# Fitting a helical minibinder to an acidic surface of arsenate reductase

An acidic protein surface sets a binder two chemical tasks. Its carboxylates need partners that compensate for displaced water, while the nonpolar groups between them need close-fitting cover. The site studied here, on arsenate reductase (glutaredoxin) from *Sulfurimonas* sp., posed both. All structures and binding effects described below were computed, not measured.

Target sequence: MKITIWHNPRCTKSREAVNIVEADKCESEVVKYLDETLTMETMKNMLKILGFKSPREWMRTTEAVYKELDLKNVTDEEALIEAMIQNPQLIQRPVLIKGDKAIIGRPASAITDFLN

Starting binder, 73 residues: GVDFDKLSPEELIRYLIRFLALARKGKVSRREARRVIRRAKRYARKNPGSKSDRRFLYALIRAIRRAMRKNNQ

In the starting model, the binder's helix 1 lay along the target's Glu78, Ala79, Glu82 and Gln86, and reached Glu68 and Asn87 through Arg24. Helix 3 covered the target's Leu69, Leu71 and Val74, with arginines pairing with Glu68 and Asp70. Each candidate was made from, and compared with, the best design so far, called the parent sequence. All changes were in the binder.

## Helix 1 and the margins of the site

The first candidate carried D53N, in helix 3, and ranked better. Neither Asp53 nor Asn53 touched the target consistently, although the binder's Glu10 now rested against the target's Asp76. Removing a negative charge near an acidic surface may have helped, but no direct contact at position 53 explained the gain. Asn53 was kept.

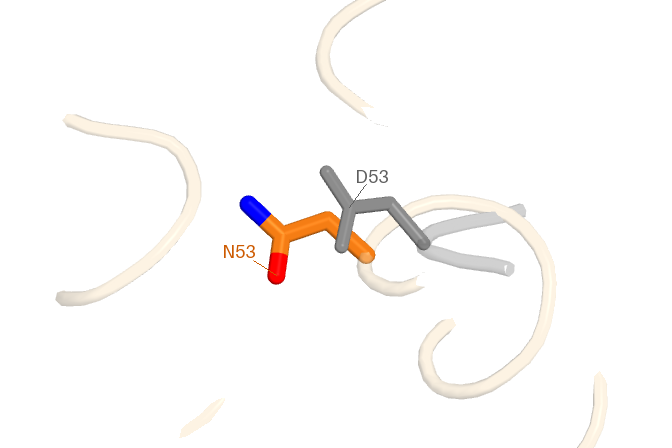
D53N is shown with the old side chain in gray and the new in orange; target residues, blue in these close-ups, are too distant to be drawn here. The close-ups each come from a single predicted structure, whose polar contacts are dashed; the text goes by what most predictions agree on, which may be fewer bonds.

With I17V, R18L and R24E together in helix 1, the candidate ranked far lower. No reliable bound arrangement emerged. In the parent sequence, Ile17 had lain against the target's Ala79, Glu82 and Gln86, while Arg18 and Arg24 formed salt bridges to Glu82 and Glu68. Losing both positive charges and placing a carboxylate near Glu68 was a plausible cause, though the effects could not be separated.

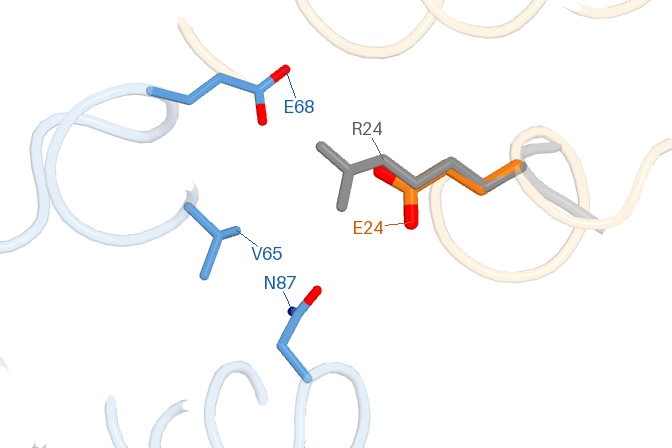
R24E, with the variant laid onto the earlier design's pose, is shown beside target Val65, Glu68 and Asn87.

The combination of E10S, I17L and S50D made a better predicted binder. Ser10 hydrogen-bonded to the target's Asp76, replacing a contact between like charges. Leu17 settled against Glu82 and Ala83, while loop residue 50 made no lasting contact in either form. The binder's Arg14 lost a salt bridge to Asp76. All three changes entered the parent sequence, with their individual contributions unresolved.

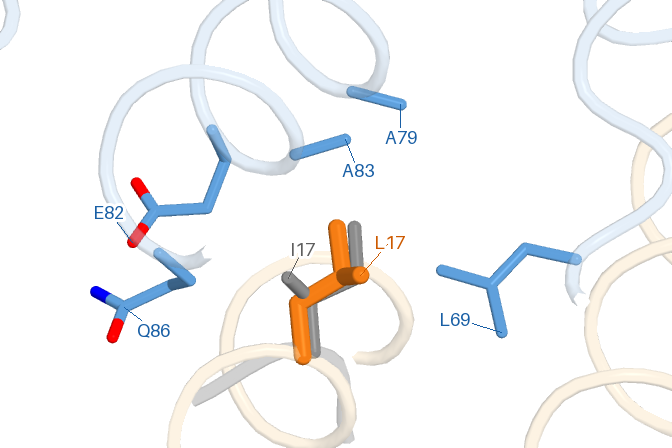
I17L is shown among target Leu69, Ala79, Glu82, Ala83 and Gln86.

Next came S10R, R24Y and S52Y, and computed binding went down sharply. The complex could not be modelled with confidence. Bulky side chains had replaced Ser10, the partner of the target's Asp76, and Ser52 of helix 3, which had hydrogen-bonded to Thr75 and the Asn73 backbone. Tyr24 also lacked the charge to pair with Glu68. Any of these could have been responsible.

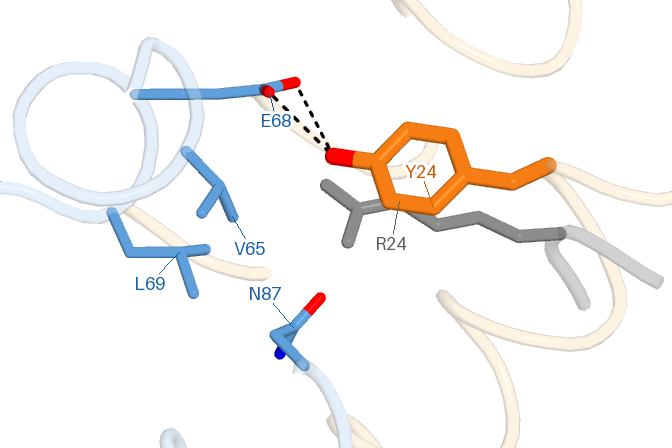
R24Y is shown near target Val65, Glu68, Leu69 and Asn87.

## Around the target's Glu68 and Leu69

F56H, alone in helix 3, ranked worse. Phe56 had covered the target's Leu69, Leu71 and Val74. Histidine kept the Val74 contact and hydrogen-bonded to the Leu69 backbone, but gave up the packing against the leucines. Elsewhere, the binder's Arg14 met Ala79 and its Arg55 left Asn73. In this background, the hydrogen bond apparently did not repay the lost nonpolar contact.

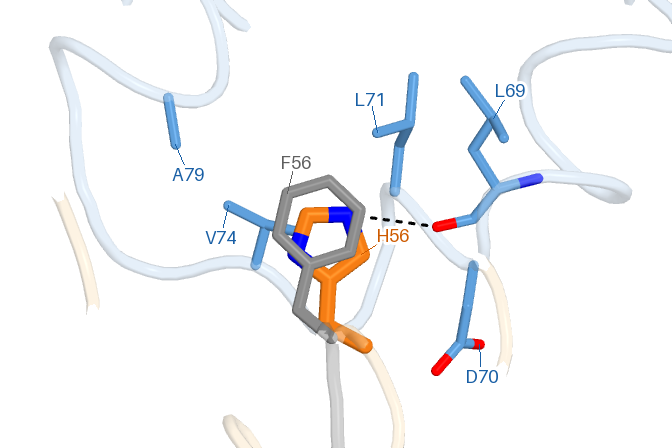
F56H is shown with target Leu69, Asp70, Leu71, Val74 and Ala79.

A candidate combining R24Y, S52T and R55Y ranked much lower and had no dependable docked position. It removed the arginines that had paired with the target's Glu68 and Asp70, and added a branch to the serine beside Asn73 and Thr75. Lost charge pairing was a reasonable explanation, but no one change was isolated.

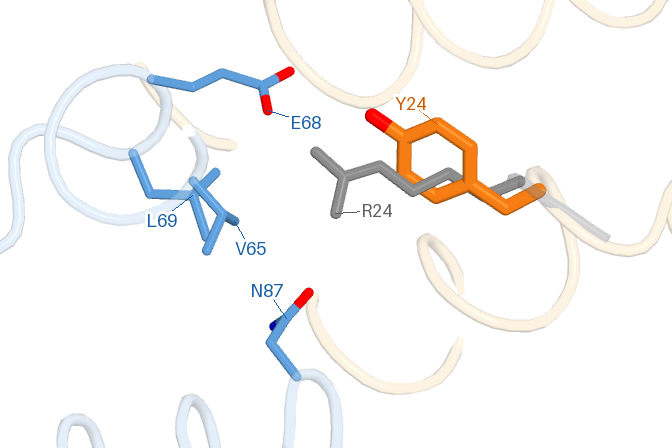
R24Y, with the variant laid onto the earlier design's pose, is shown beside target Val65, Glu68, Leu69 and Asn87.

When R24W was made by itself, the modelled interface deteriorated severely. Arg24 had supplied a salt bridge to the target's Glu68 and a hydrogen bond to Asn87, whereas tryptophan found no stable partner. Together with the glutamate and tyrosine candidates, this suggested that the position needed arginine's reach, charge and hydrogen-bond donors.

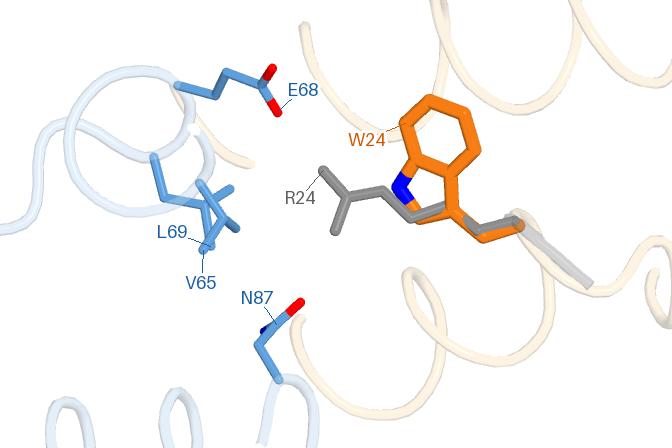
R24W is shown with target Val65, Glu68, Leu69 and Asn87.

L60I left the ranking essentially unchanged. Both isomers only grazed the target's Leu69 from helix 3, so moving the branch probably mattered little. The binder's Ala63 gained a contact with Glu68, but the parent sequence stayed as it was.

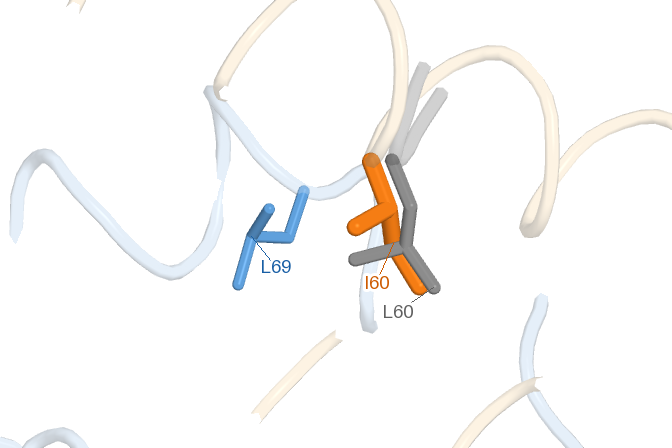
L60I is shown beside target Leu69.

## Polar contacts along helices 1 and 3

S10P produced a far poorer predicted binder. The hydrogen bond from Ser10 to the target's Asp76 gave way to a glancing contact. Proline has neither a hydroxyl nor a backbone NH to donate, and its ring may also have constrained this end of helix 1 unfavorably.

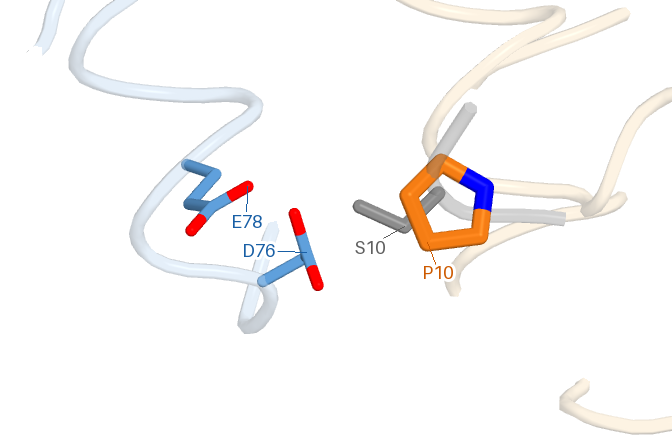
S10P is shown near target Asp76 and Glu78.

With A21S, F56H and L60I combined, computed binding went up. Ser21, in helix 1, preserved alanine's contact with the target's Gln86 and added a hydrogen bond. His56 again bonded to the Leu69 backbone, this time also lying against Leu69 as well as Val74, while Ile60 remained marginal. Contact with Asn73 passed from the binder's Arg55 to Ser52.

Since F56H alone had ranked worse and L60I had been neutral, Ser21 was a likely contributor. It was never tested alone, however, and the changes may have cooperated. All three were carried forward.

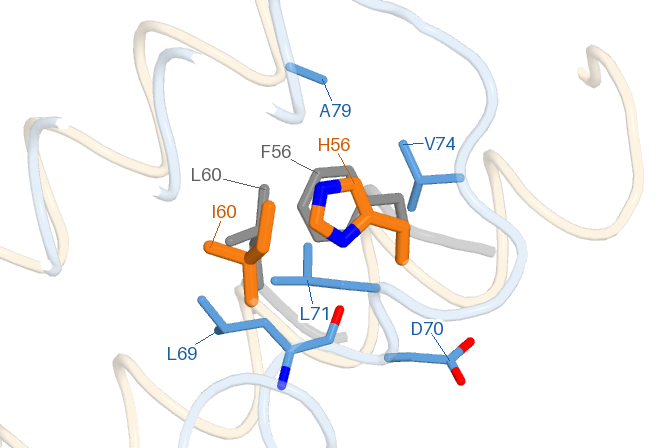
F56H and L60I are shown with target Leu69, Asp70, Leu71, Val74 and Ala79.

The helix 3 changes R55Q, H56R and A59N ranked far worse, and the model gave no trustworthy placement. Glutamine could not reproduce Arg55's salt bridge to the target's Asp70. Larger polar side chains also replaced His56 and Ala59, both of which had adjoined Leu69, and may have crowded that nonpolar patch.

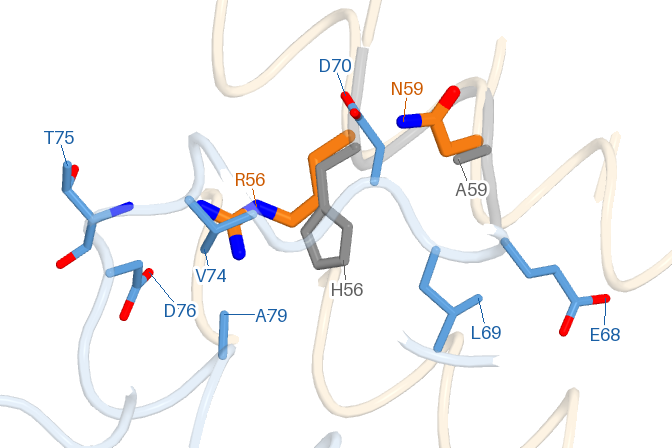
H56R and A59N, with the variant laid onto the earlier design's pose, are shown near target Glu68, Leu69, Asp70, Val74, Thr75, Asp76 and Ala79.

## Facing the target's Glu78, Glu82 and Gln86

R14M ranked about level with the parent sequence and was not adopted. Arg14, in helix 1, had touched the target's Met40 and formed salt bridges to Glu78 and Glu82. Methionine retained only nonionic contact with the glutamates. A long neutral chain apparently sufficed, perhaps because exposed salt bridges gain little over hydration.

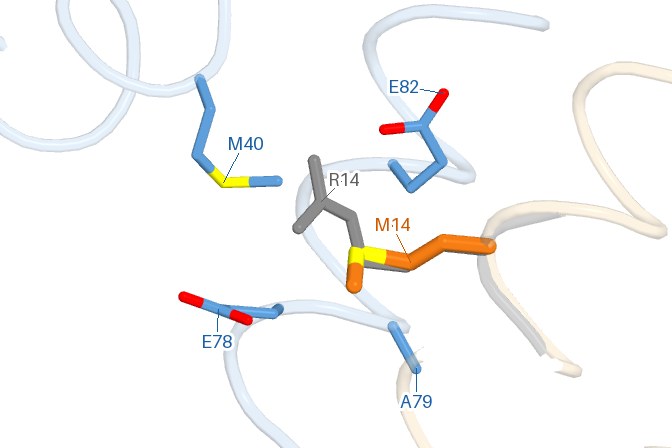
R14M is shown with target Met40, Glu78, Ala79 and Glu82.

After S10N, L17M and R66K, the modelled interface deteriorated greatly. Asn10 still hydrogen-bonded to the target's Asp76, and Met17 added Leu69 and Gln86 to leucine's contacts. However, Lys66 in helix 3 only brushed Glu68, where arginine had formed a salt bridge, and the binder's Arg14 lost its bridge to Glu82. The weakened pairing at Glu68 was one possible cause; broader packing had not ensured a better result.

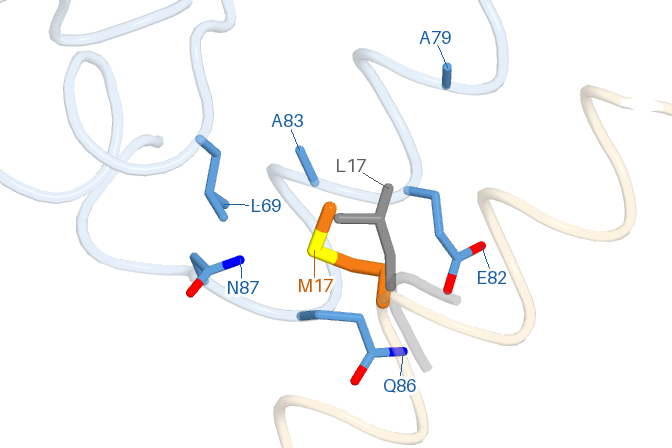
L17M is shown among target Leu69, Ala79, Glu82, Ala83, Gln86 and Asn87.

R14E, R18Q and A63V together ranked far lower. Glu14 brought a negative charge close to the target's Glu78 and Glu82, and Gln18 exchanged a salt bridge to Glu82 for a hydrogen bond. Val63 and Leu17 gained contact with Leu69, but Ser21 lost its bond to Gln86, and Ser52 and His56 lost packing against Asn73 and Leu69, respectively. Given that methionine had been tolerated at position 14, repulsion seemed a likelier problem there than the absence of arginine.

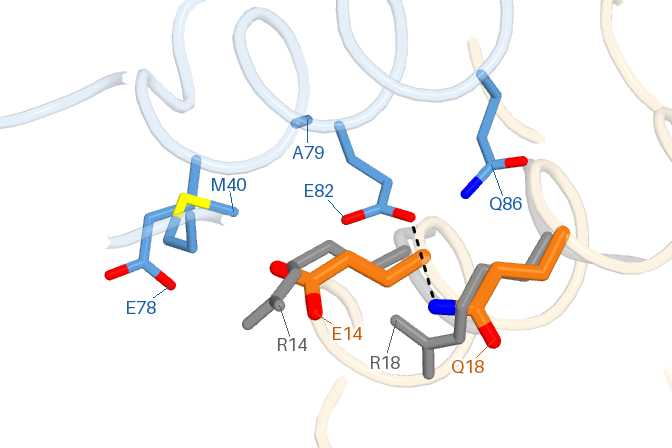
R14E and R18Q are shown with target Met40, Glu78, Ala79, Glu82 and Gln86.

The candidate bearing S21N, R30D and S52G ranked higher. Asn21 maintained the hydrogen bond to the target's Gln86, and position 30, in helix 2, stayed clear of the interface. Gly52 gave up serine's bond to the Asn73 backbone, but neighboring Asn53 now hydrogen-bonded to Thr75 and to the backbone of Thr75 and Asp76. The binder's Arg18 lost packing against Glu82 while keeping its salt bridge. Glycine may have let Asn53 approach the target's loop, although this was not isolated. All three changes were retained.

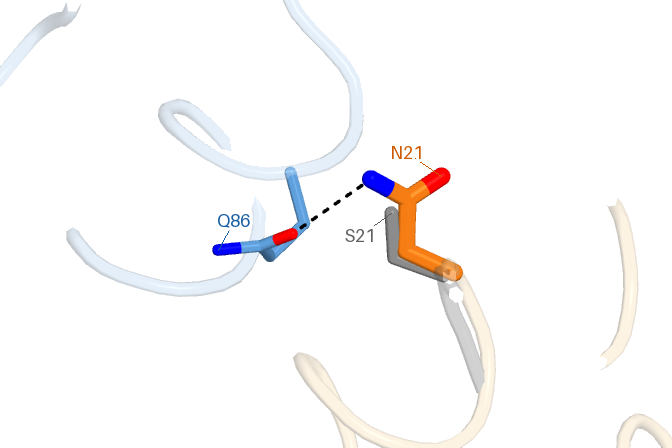
S21N is shown beside target Gln86.

R18F made a poorer predicted binder. Phenylalanine preserved the contact with the target's Gln86 but lost the salt bridge to Glu82. This suggested that charge pairing mattered at position 18, as the leucine and glutamine candidates had hinted.

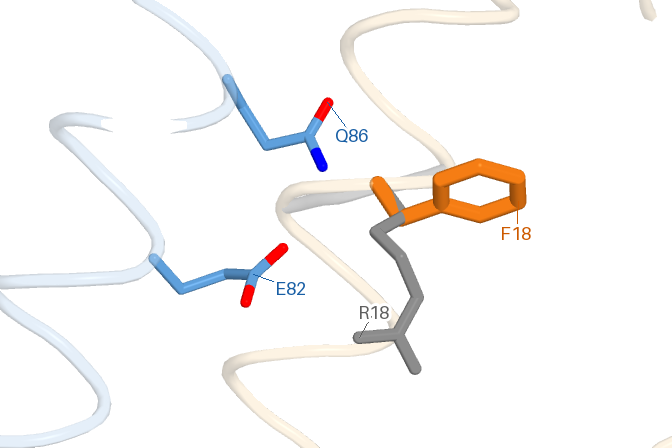
R18F is shown with target Glu82 and Gln86.

## What the site asks of a binder

The best design was the candidate that introduced S21N, R30D and S52G. It ranked far better than the start and had a confidently predicted interface.

Final sequence: GVDFDKLSPSELIRYLLRFLNLARKGKVSDREARRVIRRAKRYARKNPGDKGNRRHLYAIIRAIRRAMRKNNQ

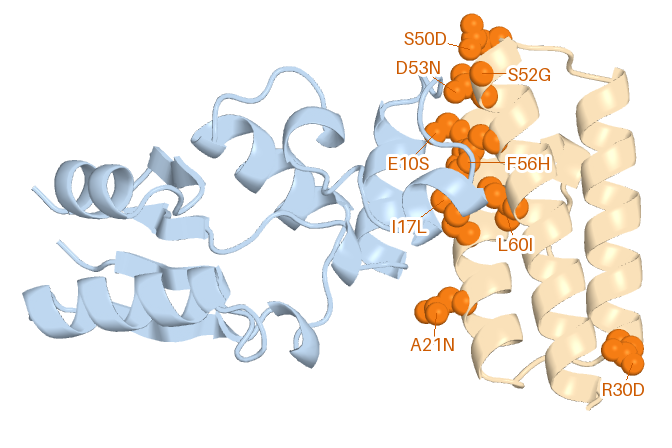
The final complex is shown with the target in pale blue, the binder in pale orange and side chains differing from the start as orange spheres.

The predictions favored arginine at selected binder positions. The clearest cases were Arg24, serving the target's Glu68 and Asn87, and Arg18, paired with Glu82. Arg55 and Arg66, facing Asp70 and Glu68, were supported only by combined changes. Position 14 accepted either arginine or methionine.

Between the charges, the favored designs used compact hydrogen-bonding residues: Ser10 for the target's Asp76, serine or asparagine at 21 for Gln86, and Asn53, beside Gly52, for the Thr75 loop. Leu17 covered Glu82 and Ala83, while Ala59 and a ring at 56 covered the Leu69 patch. Histidine served at 56 only in company with other changes.

The predictions argued against aromatic replacements for Arg18 or Arg24, proline at 10 and, less directly, acidic residues facing the target's glutamates or large polar side chains crowding Leu69.